Biochemist: The target is an N-acetyltransferase domain-containing protein from Acidobacteriaceae.

Target sequence: MMNNDPSQKLMGRFKIEREGQISYLAYEIDGHKSISLLHTKVAPALRSRGIATELAQMAFEYAKENHLKVEIICPFVYHFLNKHPEYKPLVRTSSAYNPAASTNSR

Starting nanobody, numbered sequentially along its chain: QVQLQESGGGLVQAGGSLRLSCAASGSSSSPDFMGWYRQAPGKQREFVAISGDDYTIYAGSVKGRFTISRDNAKNTVYLQMNSLEPEDTAVYYCNVYVDDEDYWGQGTQVTVSA

Backbone model:
Amino acid sequence: MMNNDPSQKLMGRFKIEREGQISYLAYEIDGHKSISLLHTKVAPALRSRGIATELAQMAFEYAKENHLKVEIICPFVYHFLNKHPEYKPLVRTSSAYNPAASTNSR
Amino acid sequence: QVQLQESGGGLVQAGGSLRLSCAASGSSSSPDFMGWYRQAPGKQREFVAISGDDYTIYAGSVKGRFTISRDNAKNTVYLQMNSLEPEDTAVYYCNVYVDDEDYWGQGTQVTVSA
């Protein structure tokens, strides 16, 4: 017997298609309260063009517009948050972001 | 292509220390960031620490006790774990992000006895 209750979990991908290549950030929405950002895949032909950053931004803007708390699983999204601290309030506190750049030794 | 070699796990008493290492090879590019995740039995994998070019990020539960560092000449990331608690018991996974792709190590077991 299949358990097809869409109100339990919604799986999806934020996608960018360029030059015939698809890149994505996989997610899972649990109810209407949180979105888990699972992993990012950039098409190999499109590396170093900022596509992973665009995908993360799409995900956080979606979460903001839909009043979802973000749970970060994907390592790149932690990196992204360092560059875009304005999204910190959307992130669940158990995933606390705490930047500690130590480029100045004095 | 990219190969990760983890080491440094083991058994230690509470209050003790361990240092994990992860060396990345097989990439022509330097990693954008390197880090550590962990997974305890019956739990989901969780973030521990990430080191990028000019930043580090720690999970709240390890801040002040763990220190991440890198040797860029060796493409190696380290995790110095001090003041270990039984709750730190987990398999620790190295993560390396290079050329817009995540790579994961095989994991190394850390066990902290009371």
């Amino acid at each position: 017997m299949m358990n097809n209750d869409p109100s339990q979990k919604l799986m999806g991908r934020f996608k960018i298609e360029r030059e015939g290549q698809i890149s994505y950030l996989a997610y899972e929405i649990d109810g209407h309260k949180s979105i888990s950002l699972l992993h990012t895949k950039v098409a190999p032909a499109l590396r170093s063009r900022g596509i992973a950053t665009e995908l993360a931004q799409m995900a956080f803007e979606y979460a903001k517009e839909n009043h979802l708390k973000v749970e970060i699983i994907c390592p790149f999204v932690y990196h992204f948050l360092n560059k875009h601290p304005e999204y910190k309030p959307l992130v669940r506190t158990s995933s606390a972001y705490n930047p500690a750049a130590s480029t100045n030794s004095r | 292509q990219v190969q990760l070699q983890e080491s440094g796990g083991g058994l230690v008493q509470a209050g003790g220390s361990l240092r994990l290492s992860c060396a990345a090879s097989g990439s022509s590019s330097s990693p954008d960031f390197m880090g550590w995740y962990r997974q305890a039995p019956g739990k989901q994998r969780e973030f521990v620490a990430i080191s990028g070019d000019d930043y580090t990020i720690y999970a709240g539960s390890v801040k002040g006790r763990f220190t991440i560092s890198r040797d860029n000449a060796k493409n190696t990331v380290y995790l110095q774990m001090n003041s270990l608690e039984p709750e730190d018991t987990a398999v620790y996974y190295c993560n390396v992000y290079v050329d817009d792709e995540d790579y994961w190590g095989q994991g190394t077991q850390v066990t902290v006895s009371a």

Structural biologist: The interfaces are modelled and the binding effects predicted from them, so neither is measured.

Biochemist: What does F33L + Y55L do to the nanobody?

Structural biologist: It is expected to reduce affinity greatly. The binder's F33, in CDR1, rests against target P75, F76 and H79, while its Y55, in CDR2, hydrogen-bonds to target H79 and touches N82. Leucines keep neither the flat rings nor the hydroxyl, and the variant cannot be placed reliably. Either substitution could be responsible.

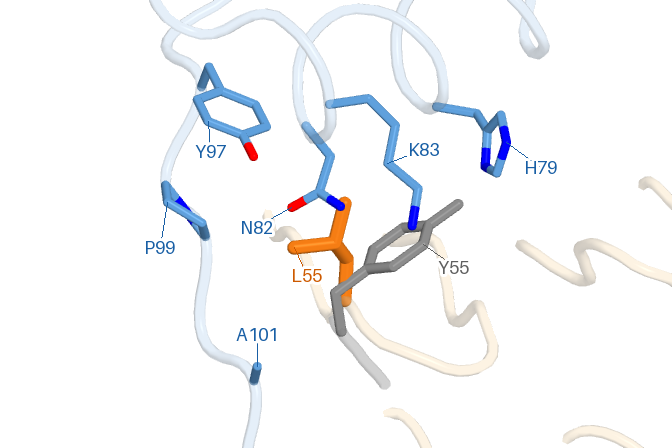
Y55L overlaid on the baseline pose, with the old side chain gray, the new one orange and target residues, including H79, N82 and K83, blue. In every panel, a dashed line is a polar contact in that particular model; some don't hold up in repeat predictions, and the text doesn't count them.

Biochemist: And Y55R by itself?

Structural biologist: A large reduction in affinity is expected. Arginine can donate hydrogen bonds, but it is flexible and charged, and no convincing complex emerges. The surface around target H79 and N82 probably suits tyrosine's rigid ring better.

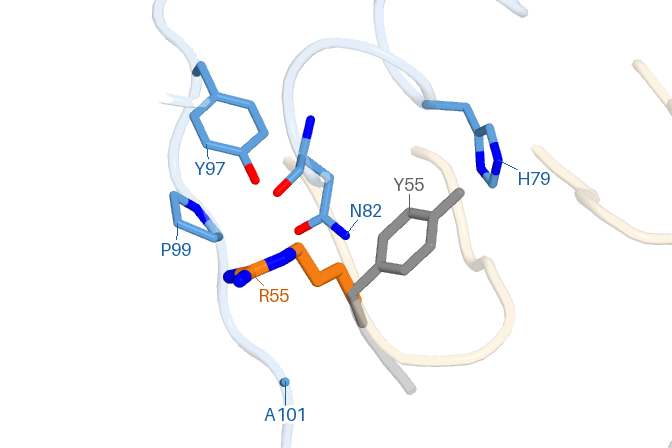
Y55R overlaid on the baseline pose, near target H79 and N82.

Biochemist: What about T56F, next door in CDR2?

Structural biologist: That is expected to reduce affinity. The binder's T56 forms a backbone-to-backbone hydrogen bond with target A100. Phenylalanine has the same backbone groups, so its bulk may disturb the loop, but the modelled arrangement is too uncertain to tell.

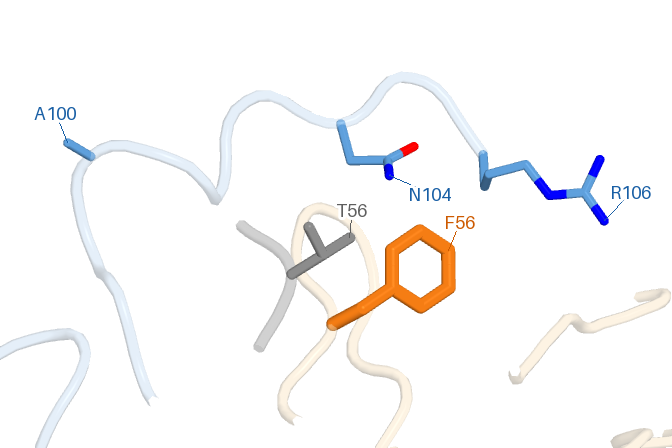
T56F with target A100, N104 and R106.

Biochemist: How does D54L fare in the same loop?

Structural biologist: Affinity is expected to fall sharply. The aspartate only grazes target K83, A101 and S102, yet with leucine the binder has no dependable placement. Such faint contacts explain little, though the loop may prefer a small polar residue here.

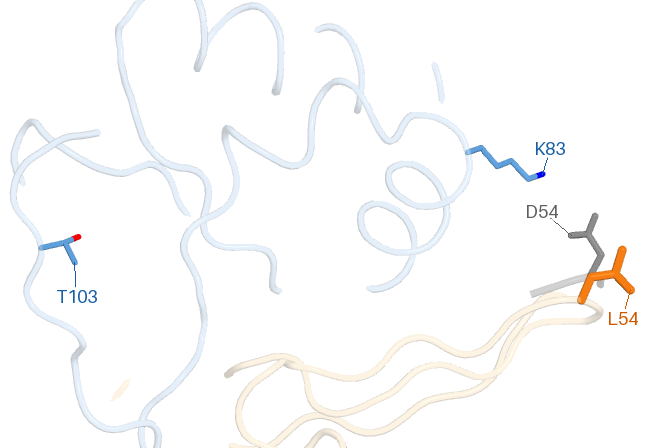
D54L with target K83 and T103.

Biochemist: Suppose we combine I50R + Y55W + D99T?

Structural biologist: Together they are expected to reduce affinity substantially. The binder's I50, in CDR2, lies against target P75 and Y78, a largely nonpolar patch that may accommodate arginine poorly. Tryptophan replaces the tyrosine that bonds to target H79, while D99, in CDR3, merely brushes target R47. Without a trustworthy complex, I cannot divide the blame.

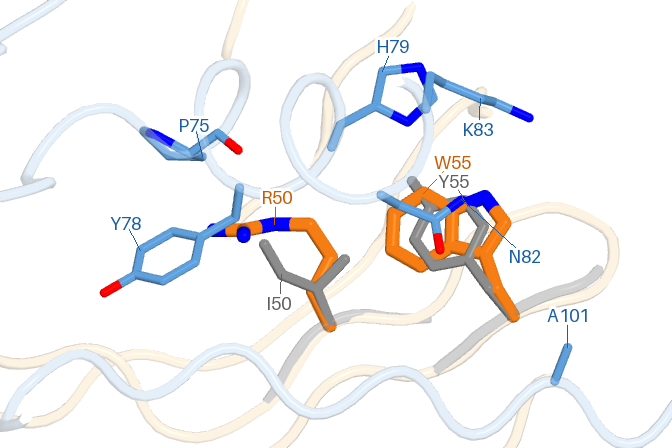
Y55W + I50R overlaid on the baseline pose, near target P75, Y78, H79 and N82.

Biochemist: What happens with F33Y + Y55N?

Structural biologist: Much lower affinity is expected, and the binding geometry is unresolved. Tyrosine adds a hydroxyl to the ring facing target P75, F76 and H79. Asparagine offers less reach and surface toward target H79 and N82 than the tyrosine it replaces. The starting design remains the baseline.

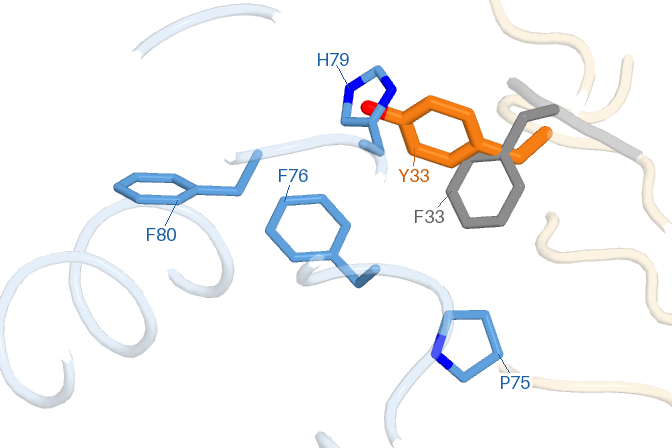
F33Y overlaid on the baseline pose, near target P75, F76, H79 and F80.

Biochemist: And D54N + I57F, both in CDR2?

Structural biologist: This pair is expected to enhance affinity and becomes the baseline. The isoleucine touches target Y78 and Y97; phenylalanine keeps both and also reaches target S95 and A96, plausibly through its broader surface. Asparagine drops aspartate's charge while staying small and polar, and only skims target N82. This comparison cannot separate their contributions.

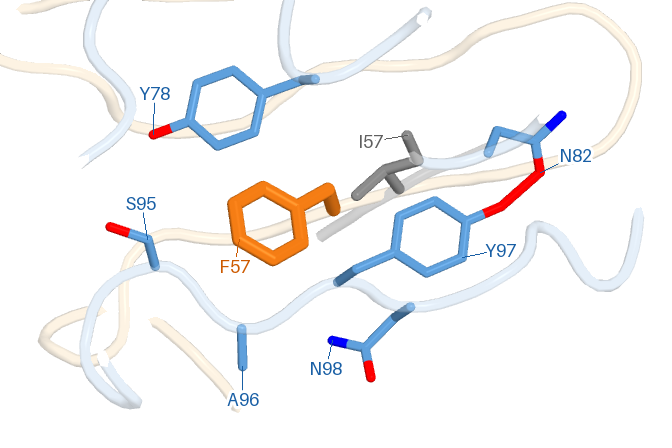
I57F with target Y78, S95, A96 and Y97.

Biochemist: What does D32V do on that background?

Structural biologist: It is expected to enhance affinity greatly. The aspartate, in CDR1, has no consistent partner, whereas valine settles against target H79. Elsewhere, binder Y55 gains contact with target K83 and binder D99 makes a backbone hydrogen bond to target R47, although binder E101 stops touching that arginine. A compact nonpolar group probably suits the histidine ring better and may help seat the other loops. V32 joins N54 and F57 in the baseline.

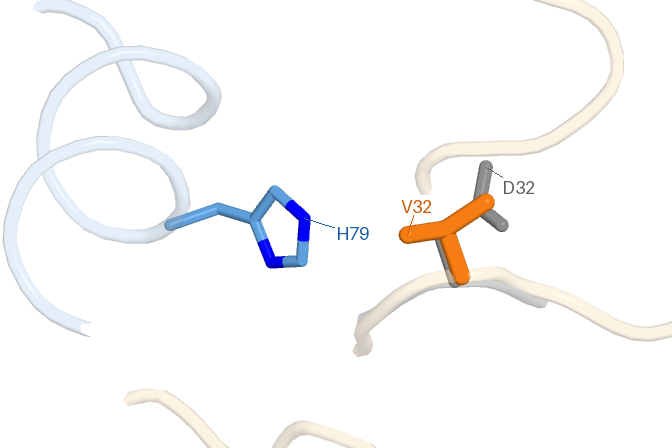
D32V with target H79.

Biochemist: How about Y55V + D100N?

Structural biologist: Expect a steep reduction in affinity. Valine cannot reproduce tyrosine's hydrogen bond to target H79 and has less reach toward target N82 and K83. The binder's D100, in CDR3, touches target V42 and R47 and bonds to the backbone of target S48, so its charge may be useful beside that arginine. Both explanations are tentative because the variant has no reliable pose.

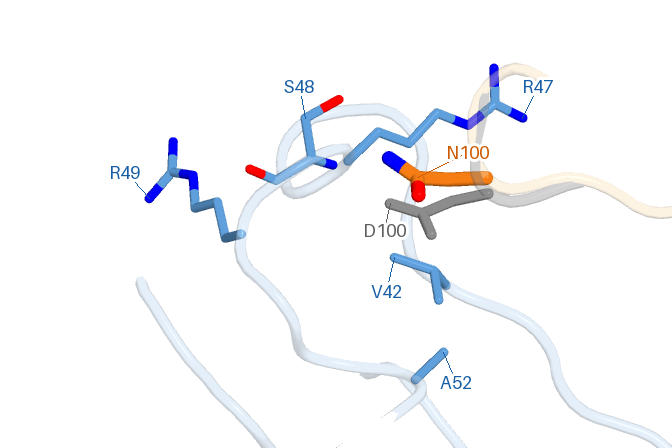
D100N overlaid on the baseline pose, near target V42, R47 and S48.

Biochemist: What comes of F33L + A59K + D102H?

Structural biologist: The combination is expected to reduce affinity markedly. It removes the ring facing target P75, F76 and H79, adds a charge at a CDR2 position with no regular partner, and replaces a CDR3 aspartate touching target P75. Losing the ring is a plausible cause, but no credible complex is available to show it.

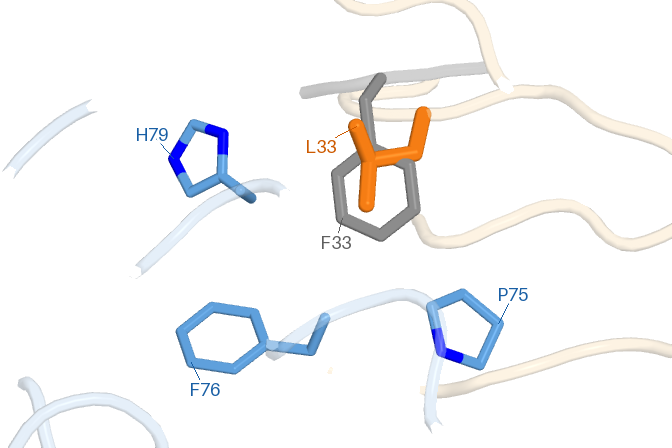
F33L with target P75, F76 and H79.

Biochemist: And F33V alone?

Structural biologist: That is expected to reduce affinity greatly. Valine still meets target P75 and H79 but no longer reaches F76, and the binder shifts. Its framework Y37 trades target P75 for I73, its I50 trades target H79 for P75, and its D53 loses a salt bridge with target K83. Binder Y97 picks up target T40, apparently without compensating. I infer that the phenyl ring helps set the whole binder's orientation.

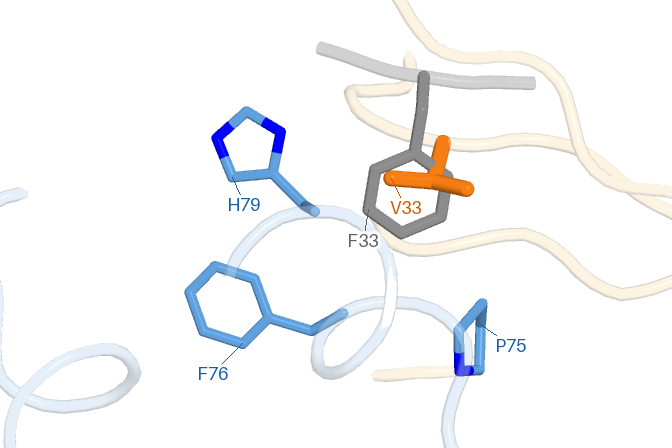
F33V with target P75, F76 and H79.

Biochemist: Where does N54G + Y55W + F57I land?

Structural biologist: Its expected affinity is far below the baseline's. In that baseline, binder N54 hydrogen-bonds to target K83, Y55 bonds to target H79, and F57 leans on target Y78. Glycine deletes the first side chain, tryptophan reshapes the second and isoleucine removes the ring from the third. How this remodelled CDR2 would sit is unclear.

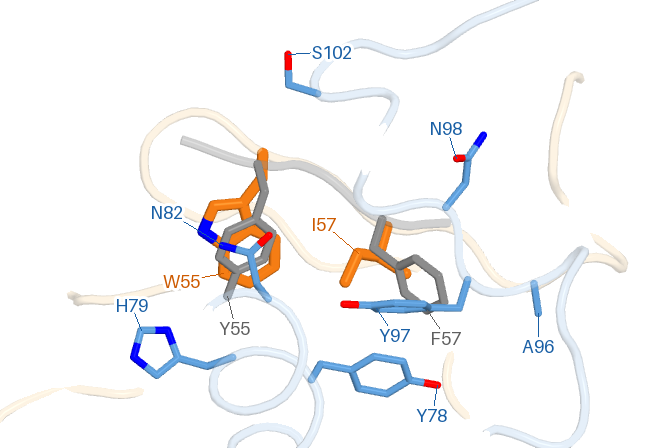
F57I + Y55W with target Y78, H79, N82 and Y97.

Biochemist: What about F33Y + F57I?

Structural biologist: A large loss of affinity is expected. Tyrosine retains target P75, F76 and H79 and even adds a hydrogen bond to that F76's backbone, while isoleucine still touches target Y78. However, the binder moves: I50 loses target H79, and both N54 and Y55 lose target K83, though E101 regains target R47. An extra hydrogen bond need not improve the interface as a whole.

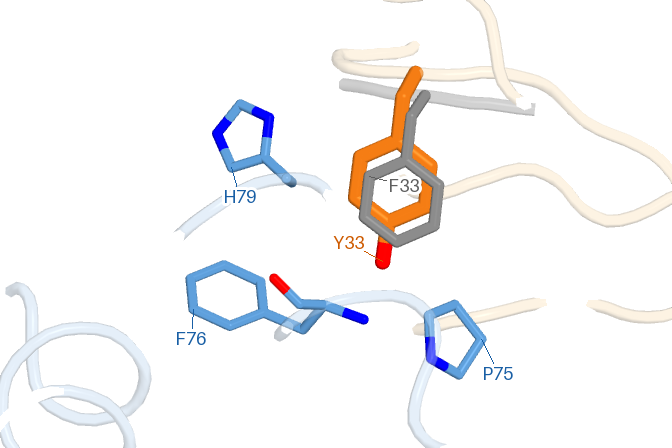
F33Y with target P75, F76 and H79.

Biochemist: How does N95W behave in CDR3?

Structural biologist: It is expected to reduce affinity severely. The small asparagine sits against target P75, which binder F33, Y37 and W104 also surround. Tryptophan probably overcrowds that space, although the prediction gives no firm placement to confirm a clash.

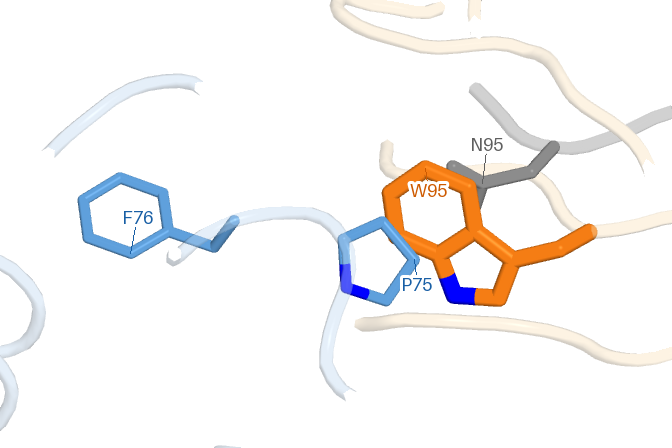
N95W with target P75 and F76.

Biochemist: And if F33V + T56F come together?

Structural biologist: Affinity is expected to drop. Valine again loses target F76, with the same rearranged contacts as before. Binder T56 only brushes target N82 in this baseline, and phenylalanine instead grazes target N98, P99 and T103. The penalty is milder than for F33V alone, even though T56F is unfavorable in the starting design. Those light contacts do not explain the difference.

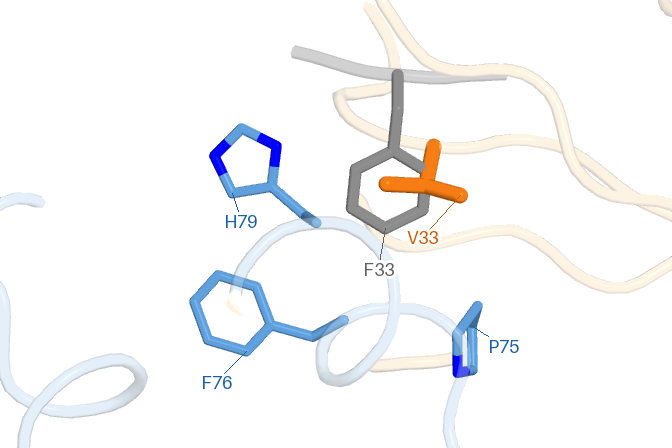
F33V beside target P75, F76 and H79.

Biochemist: What does F57I do without other substitutions?

Structural biologist: The reversal is expected to reduce affinity. Isoleucine touches target Y78 and Y97, but the binder shifts, separating its I50 from target H79 and its N54 and Y55 from target K83. Phenylalanine therefore seems to help position CDR2. The larger penalty for F33Y + F57I also suggests that the added hydroxyl carries its own cost.

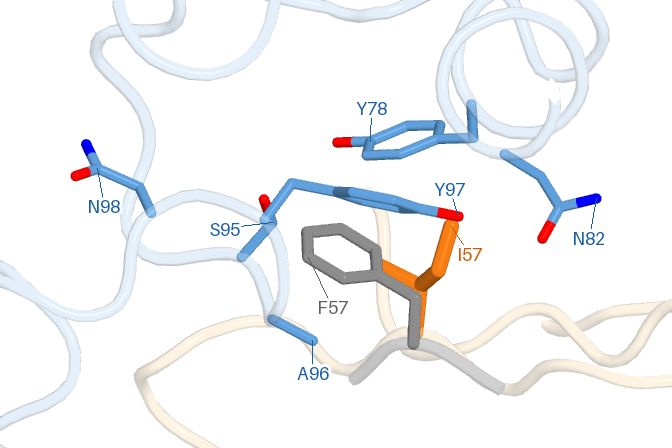
F57I with target Y78, N82 and Y97.

Biochemist: How does S30K + Y97W + D102L compare?

Structural biologist: It is expected to enhance affinity, and all three substitutions are kept. In CDR3, binder Y97 touches target F76, while the larger tryptophan spans target T40, A52 and F76. Leucine preserves aspartate's contact with target P75 and may better match its nonpolar ring. Neither serine nor lysine at CDR1 position 30 has a steady partner. The binder also shifts, bringing its E101 against target R47. No single substitution can take the credit.

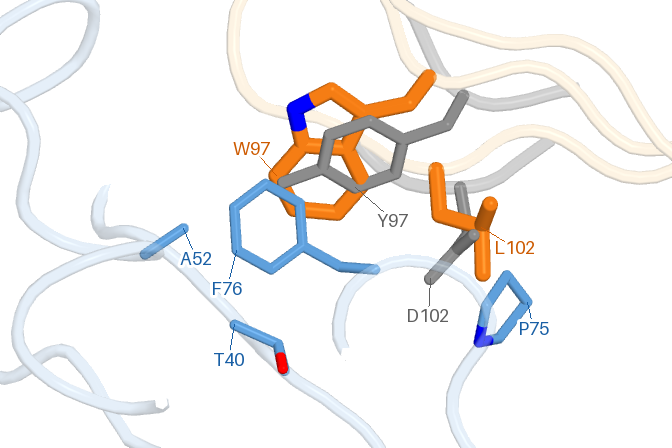
Y97W + D102L with target T40, A52, P75 and F76.

Biochemist: Which design is best overall?

Structural biologist: The one carrying S30K + D32V + D54N + I57F + Y97W + D102L. Its interface is confidently modelled, and its predicted affinity is far above the starting design's.

Final sequence: QVQLQESGGGLVQAGGSLRLSCAASGSSSKPVFMGWYRQAPGKQREFVAISGDNYTFYAGSVKGRFTISRDNAKNTVYLQMNSLEPEDTAVYYCNVWVDDELYWGQGTQVTVSA

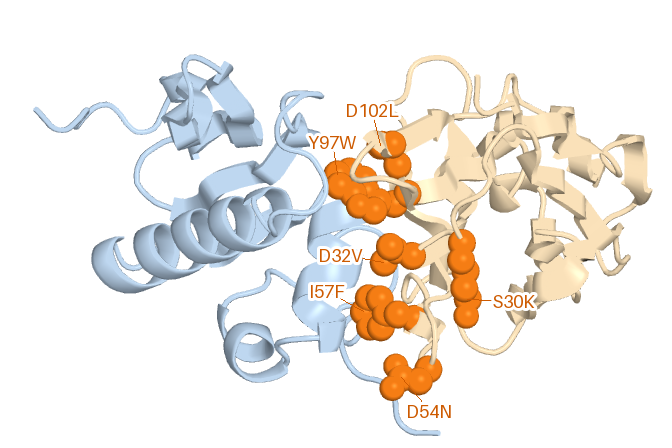
The whole final complex, with the target pale blue, the binder pale orange and side chains that differ from the start as orange spheres.

Biochemist: So what does this target want from a binder?

Structural biologist: The predictions favor close, mostly nonpolar packing over the helix bearing target P75, F76, Y78 and H79. On the binder, that means phenylalanine at 33, a compact hydrophobe such as valine at 32, and F47, I50 and F57 against target Y78. Binder Y37, N95, L102 and W104 surround target P75, with Y37 also bonding to the backbone of target I73, while W97 covers target F76.

Polar contacts complete the favored interface. Binder Y55 bonds to target H79, N54 to target K83 and D100 to the backbone of target S48, while D99 and E101 engage target R47 through a backbone hydrogen bond and a salt bridge, respectively.

The predictions argue against shrinking binder F33 or adding a hydroxyl to it, returning to isoleucine at 57, or placing leucine at 54 or tryptophan at 95. They also favor keeping Y55, since every variant replacing it fares far worse, although only arginine is examined alone.